The target is primosomal replication protein N from Betaproteobacteria, or possibly one domain of it.

Target sequence: MNRVDLIAHVEEISPLRYTPSGLPVVEFRLIHESETEEAGIVRKVRLNLKSIAVGILAEKLIRQPLHTSLLFSGFLASGKNSKSVIFHIHSYQTVS

Starting binder: GDDEEEELRRAFTRAFRAYEEGDGEAVREDMLDLYERFEEADFDSDDSQLMKAYAYRLYAELS

Backbone model:
């Protein structure tokens, strides 16, 4: 199982690009902030996660207002020649 | 080569578009084949690695 659901907002987003084969791609930063309680201690959590979206989802995301909290679903994988993890988006929806 | 890499990227892009149009089941085996071909070739480009990651994920999700 490699599925992540994350409430976050887009901080930075690249211009829409197309691969030579015509696949739309955007790269962006997701910011998640929350509080969690573990063993009676409240801990603040902040993530700044490099993210990528492709296809129709990429075209949709470029039109999304920045700093709006959304529920993102996707998977984690390392980039090429990188120890960094990239969040690959499969879908997103508004948070109600 | 470069020609082989681009052919594989085009094949992925076609399969991915079909998936987006709701034909995911029809391209499920294509996604596995694409993943295996990307994995074996191990192309040293960001786009090929990106396509490989999505190919595996979509195959696994459609299984």
């Amino acid at each position: 199982m490699n599925r992540v659901d994350l409430i976050a907002h887009v901080e930075e987003i690249s211009p829409l690009r197309y691969t030579p084969s015509g696949l739309p791609v955007v790269e962006f930063r997701l910011i998640h902030e929350s509080e969690t309680e573990e063993a009676g201690i409240v801990r603040k959590v902040r993530l700044n996660l490099k993210s990528i979206a492709v296809g129709i989802l990429a075209e949709k995301l470029i039109r999304q207002p920045l700093h709006t909290s959304l529920l993102f679903s996707g998977f984690l994988a390392s980039g090429k020649n990188s120890k960094s993890v990239i969040f690959h988006i499969h879908s997103y929806q508004t948070v109600s | 080569g470069d020609d082989e890499e681009e052919e594989l990227r085009r094949a992925f892009t076609r399969a991915f578009r079909a998936y987006e149009e709701g034909d995911g089941e029809a391209v499920r085996e294509d996604m596995l084949d694409l993943y295996e071909r990307f994995e074996e070739a191990d192309f040293d480009s960001d786009d090929s690695q990106l396509m490989k990651a999505y190919a595996y994920r979509l195959y696994a999700e459609l299984s």

The site spans target strands bearing Leu23, Val54 and Phe75, the loops around Ser21 and Lys80, and a helix bearing Ile56. The binder faces it with its first and third helices and a loop. All structures here are computed, and every change in binding is a model's prediction rather than a measurement. Each round makes replacements in the baseline, the best binder so far.

## Round 1: Y54L, R57N, E61R

On the binder's third helix, Tyr54 touches target Val54, Phe75 and His88 and hydrogen-bonds to the Ile89 backbone. Binder Arg57 touches target Phe75 and bonds to the Asn2 backbone, while Glu61 grazes target His90. Will the target be bound less tightly after Y54L, R57N and E61R?

Result: No, more tightly, the model predicts, and this becomes the baseline. Leu54 keeps target Val54 and Phe75, Asn57 keeps Phe75, and Arg61 settles against His90. Both backbone bonds disappear, so they seem dispensable, but no single replacement can be credited.

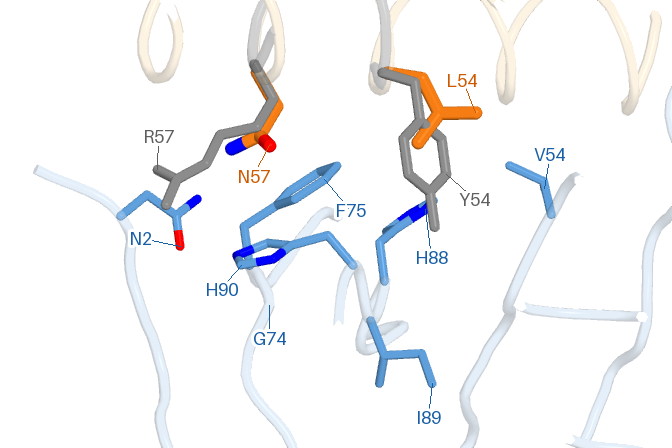
Y54L and R57N near target Val54, Phe75 and His88, with old side chains gray, new ones orange and target residues blue. Each close-up shows one of several predicted models, with close polar atoms joined by dashes; the description keeps to bonds found in a majority of the models.

## Round 2: E6Y, F16Q, R61G

On the binder's first helix, Glu6 grazes target Pro20, and Phe16 rests on target Leu23 and Val54. Binder Arg61 meets target His90. In what direction, if any, would E6Y, F16Q and R61G move binding?

Result: Sharply downward, by prediction. The binder shifts, and Gln16 bonds to the target backbone at Val54 and Ile56. Tyr6 finds no steady partner, Gly61 hardly reaches the target, and bonds from binder Thr13 and Arg17 vanish. Losing Phe16's nonpolar anchor may contribute, though it is not tested alone.

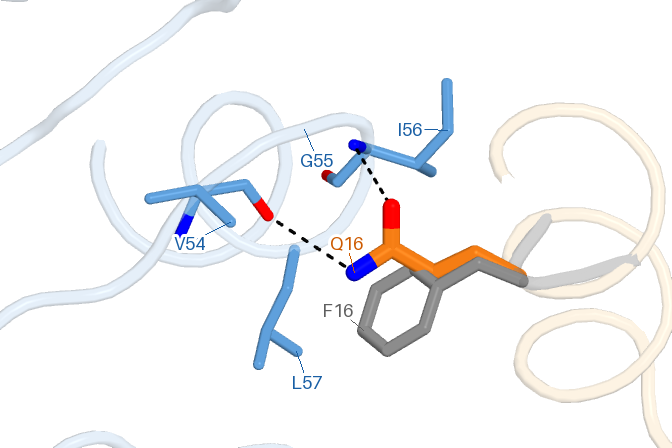
F16Q near target Val54, Gly55 and Ile56, with the old binder laid onto the new pose.

## Round 3: R10K

Binder Arg10, on the first helix, only brushes target Ser21. After R10K, how well does this binder bind?

Result: Probably about as well as before, so the baseline stands. Lysine brushes Ser21 too, and presumably either long, positive side chain suits this marginal position.

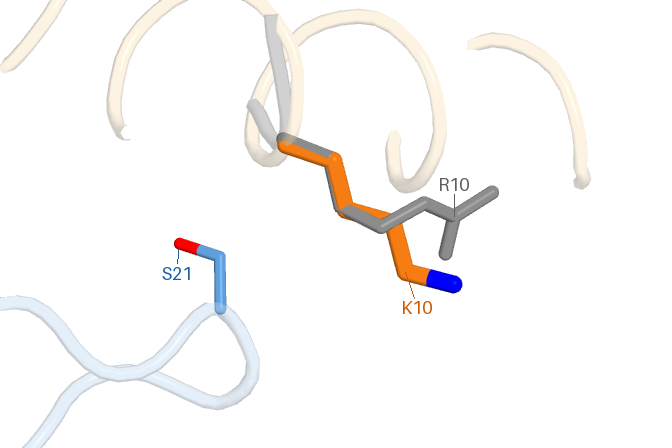
R10K beside target Ser21.

## Round 4: E20W

Binder Glu20, on the first helix, lies against target Gly55 and Ile56 and hydrogen-bonds to the Ile56 backbone. Does E20W weaken binding?

Result: Yes, predicted binding falls steeply, and the binder cannot be placed reliably. A carboxylate can accept a hydrogen bond from a backbone NH, while tryptophan cannot, which may explain the loss.

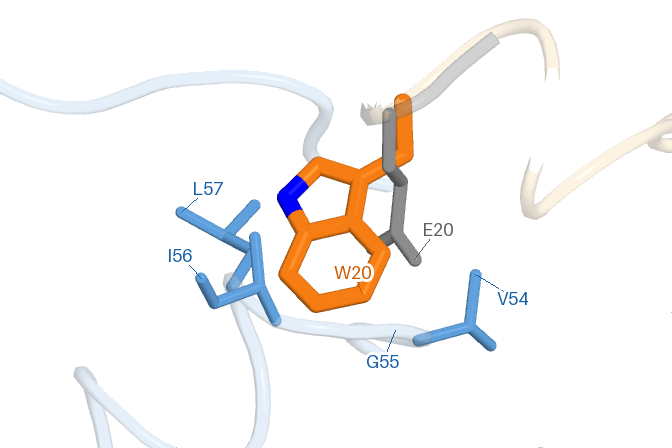
E20W near target Gly55 and Ile56.

## Round 5: E20F, D47N, R61F

Besides Glu20's bond to target Ile56 and Arg61's contact with target His90, the baseline has Asp47, on the third helix, forming a salt bridge with target Arg17 and touching Thr19. Do E20F, D47N and R61F render the binder less effective?

Result: Yes, far less effective in the model, with no trustworthy pose. The Glu20 carboxylate and the Asp47 charge go together, so blame cannot be divided.

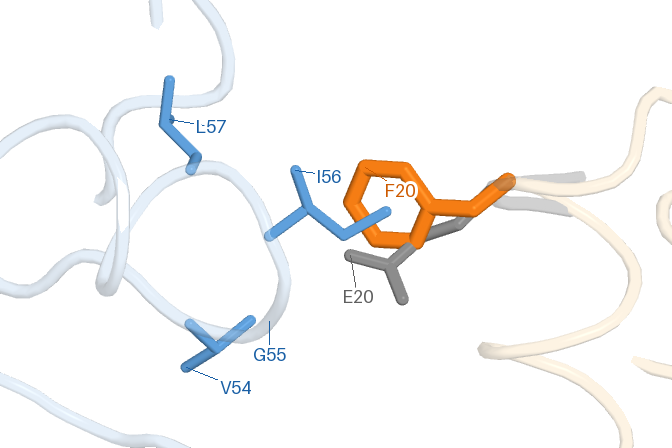
E20F near target Gly55 and Ile56, with the variant laid onto the earlier design's pose.

## Round 6: D44G

Asp44, in the binder's loop, hydrogen-bonds through its own backbone to target Lys80. Will the target be bound less tightly after D44G?

Result: No, about equally tightly by prediction, and the baseline stays. Gly44 has no lasting contact, suggesting that this bond contributes little.

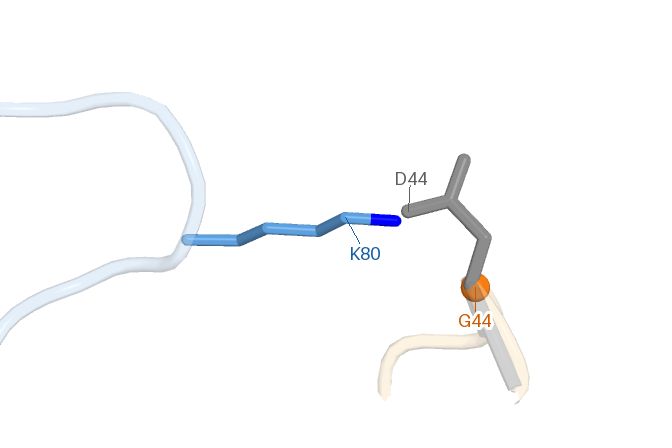
D44G beside target Lys80.

## Round 7: A53N

Binder Ala53, on the third helix, touches target Phe75. Which way, if any, would A53N move binding?

Result: Upward in the model, giving a new baseline. Asn53 keeps Phe75, reaches target Ala77 and hydrogen-bonds to the Ser78 backbone. Its amide probably helps by finding a polar partner unavailable to alanine. Target Lys80 also trades binder Asp44 and Asp46 for Asp42 and the Phe43 backbone, and binder Gln49 meets target Gly79.

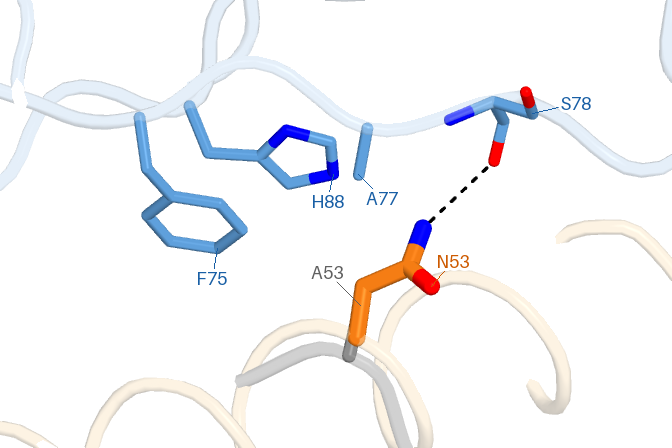
A53N among target Phe75, Ala77, Ser78 and His88.

## Round 8: R9L

Binder Arg9, on the first helix, just grazes target Ser21. After R9L, how well does this binder bind?

Result: Probably better than before, and Leu9 joins the baseline. It rests on target Pro20 and bonds through its backbone to Ser21, which binder Arg10 now also packs against. Leucine plausibly suits proline's nonpolar ring better than a charged side chain does.

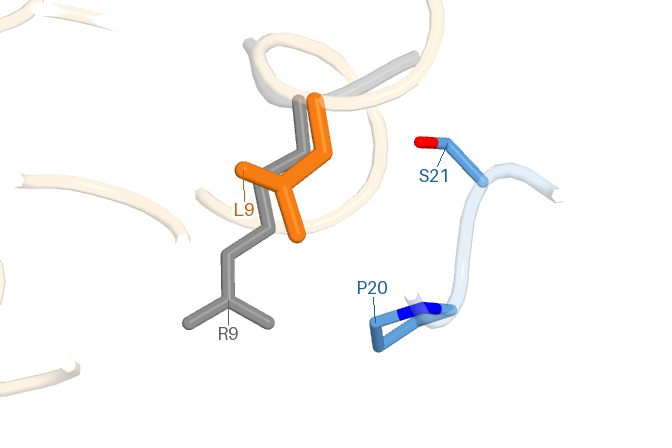
R9L beside target Pro20 and Ser21.

## Round 9: R10K

Binder Arg10 now sits against target Ser21. Does R10K weaken binding in this setting?

Result: No, predicted binding looks unaffected, and arginine stays. Lysine makes the same contact, which apparently does not need arginine's particular tip.

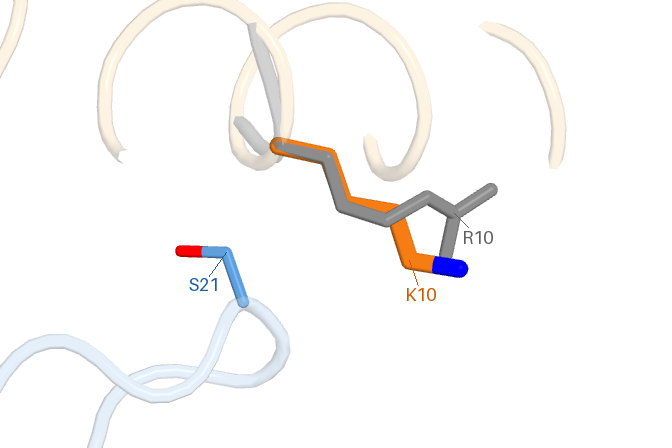
R10K next to target Ser21.

## Round 10: T13Y, D44L, D47F

Binder Thr13, on the first helix, bonds to target Ser21 and touches Leu23. Binder Asp44 skims target Lys80 and Asn81, and Asp47 pairs with target Arg17. Do T13Y, D44L and D47F make the binder less effective?

Result: Yes, much less effective by prediction, and the model finds no convincing placement. Crowding at position 13 or loss of the salt bridge could be responsible, but neither is isolated.

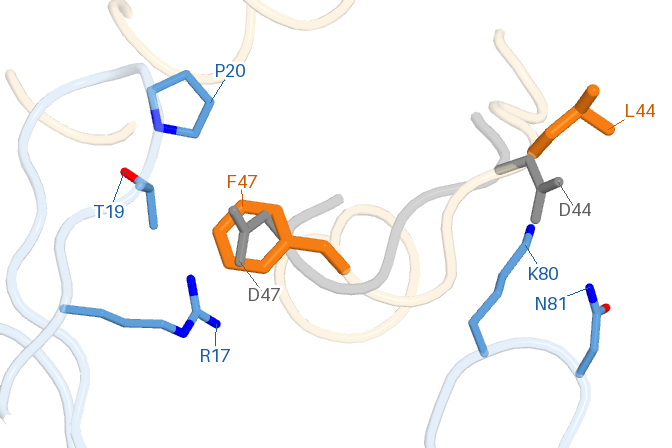
D47F and D44L near target Arg17, Thr19 and Lys80, with the variant laid onto the earlier design's pose.

## Round 11: E20L

Binder Glu20 still touches target Ile56 and bonds to its backbone. Will the target be bound less tightly after E20L?

Result: Yes, far less tightly in the prediction. Leu20 holds no steady contact, and the binder loop changes its grip on target Lys80. Leucine is much smaller than tryptophan, so the missing carboxylate explains both outcomes better than bulk does.

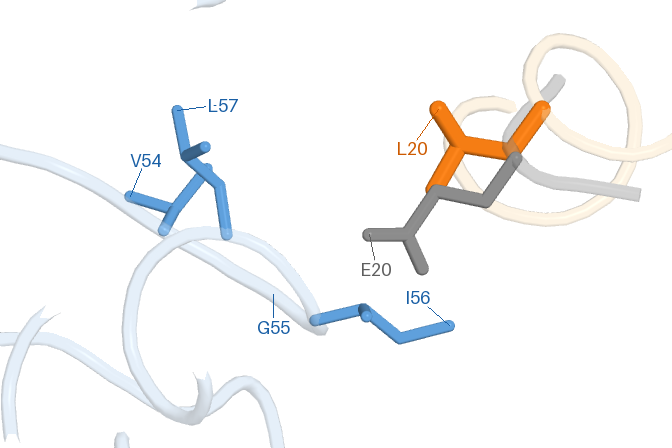
E20L near target Gly55 and Ile56.

## Round 12: E20I

Isoleucine next takes the place of binder Glu20, the partner of the target's Ile56 backbone. In what direction, if any, would E20I move binding?

Result: Downward, the model says, though less steeply than with leucine. Ile20 only skims Ile56, and a passing nonpolar touch seems a poor substitute for the hydrogen bond.

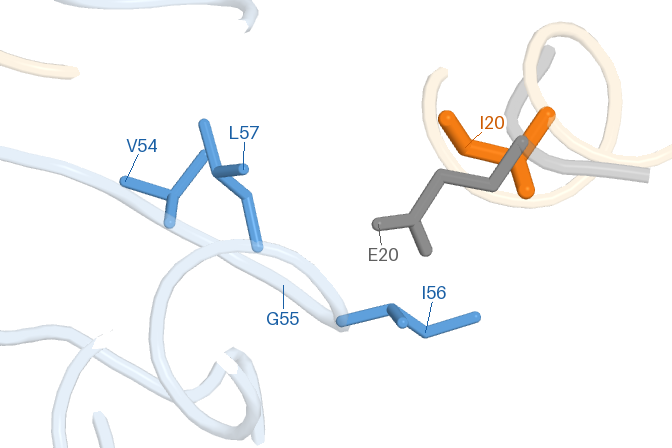
E20I near target Gly55 and Ile56.

## Round 13: E20L, L50F, M51N

Binder Glu20 bonds to target Ile56. On the third helix, Leu50 nestles against target Val25, Ile52 and Val54, while Met51 covers target Thr19 and Leu23. After E20L, L50F and M51N, how well does this binder bind?

Result: Probably far less well than before, with no dependable pose. E20L alone already brings a large predicted loss, so this says little about the other replacements.

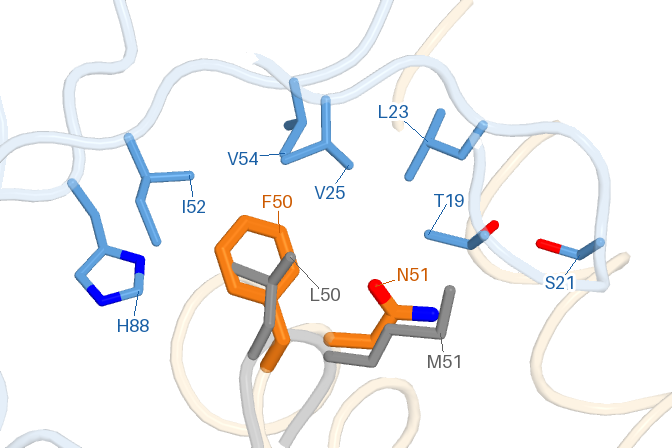
L50F and M51N near target Thr19, Leu23, Val25, Ile52 and Val54.

## Round 14: L54F

Binder Leu54 contacts target Val54 and Phe75. Does L54F weaken binding?

Result: No, computed binding looks unchanged, and leucine stays. Phe54 keeps both contacts and adds target His88. The patch seems to accept either nonpolar side chain without rewarding the extra reach.

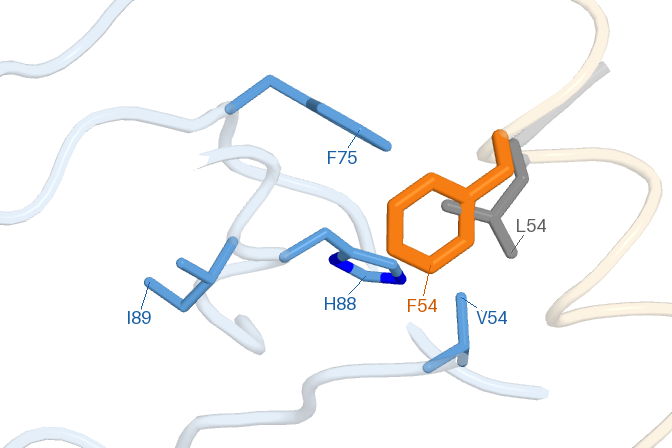
L54F among target Val54, Phe75 and His88.

## Round 15: D46G

Binder Asp46, on the third helix, now only brushes target Lys80. Does D46G render the binder less effective?

Result: No, it is predicted to be about equally effective, and the baseline holds. Gly46 makes no stable contact, but there is likely little to lose with binder Asp42 serving Lys80.

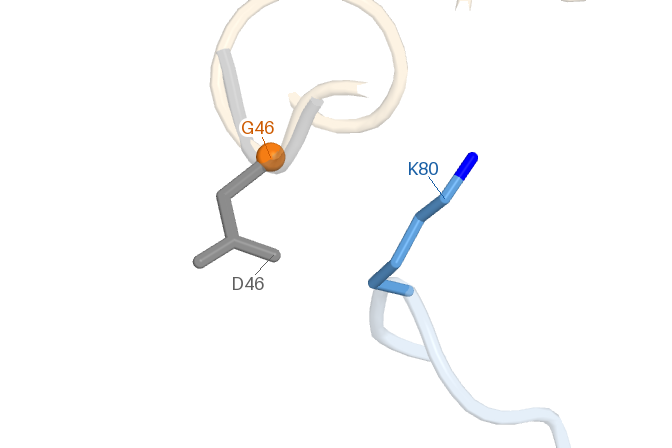
D46G beside target Lys80.

## Round 16: F12L

Binder Phe12, on the first helix, has only a glancing contact with target Leu23. Will the target be bound less tightly after F12L?

Result: Yes, less tightly in the model. Leu12 has no steady target partner, binder Met51 loses target Thr19, and binder Leu54 loses target Phe75. Phe12's own contact hardly explains this; its ring may brace the binder's helices.

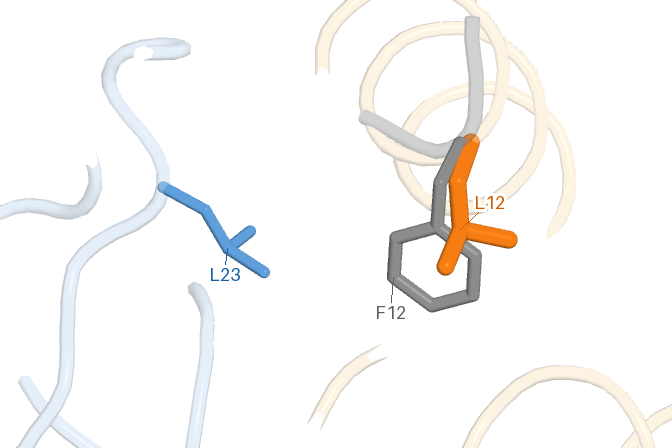
F12L near target Leu23.

## Round 17: D42I

Asp42, in the binder's loop, forms a salt bridge with target Lys80. Which way, if any, would D42I move binding?

Result: Downward, by prediction. Ile42 makes no lasting contact, and binder Phe43 loses its backbone bond to Lys80. Binder Asp44 takes over the salt bridge, but apparently does not compensate.

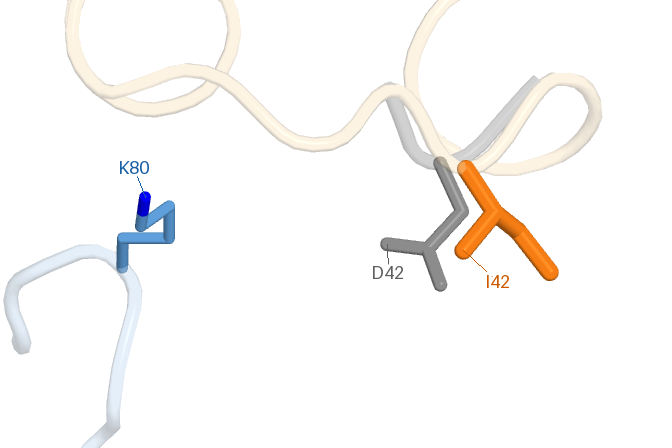
D42I beside target Lys80.

## What this target wants

The best design is the baseline from round 8, carrying R9L, A53N, Y54L, R57N and E61R. It is predicted to bind far better than the start, with a confidently modelled interface.

Final binder: GDDEEEELLRAFTRAFRAYEEGDGEAVREDMLDLYERFEEADFDSDDSQLMKNLAYNLYARLS

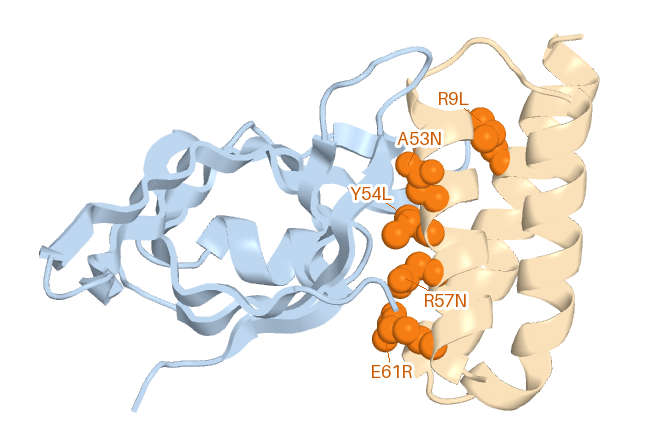
The final complex, with the target pale blue, the binder pale orange and side chains that differ from the start as orange spheres.

The predictions favor a nonpolar center, with binder Phe16, Leu50, Met51 and leucine or phenylalanine at 54 covering target Leu23, Val25, Ile52, Val54 and Phe75. They also favor binder Leu9 against target Pro20, with Phe12 retained, perhaps as internal support.

Around that center, they favor precise polar partners from the binder: Glu20 for the target's Ile56 backbone, Asn53 for its Ser78 backbone and Asp42 for its Lys80. Binder Thr13 and Asp47, facing target Ser21 and Arg17, look worth keeping, though they, like Phe16, Leu50 and Met51, are only replaced in combination. Binder position 10 accepts lysine, and 44 and 46 each tolerate glycine.

The predictions argue against shrinking Phe12 to leucine, trading Asp42 for isoleucine and, above all, putting a hydrophobic side chain in place of Glu20.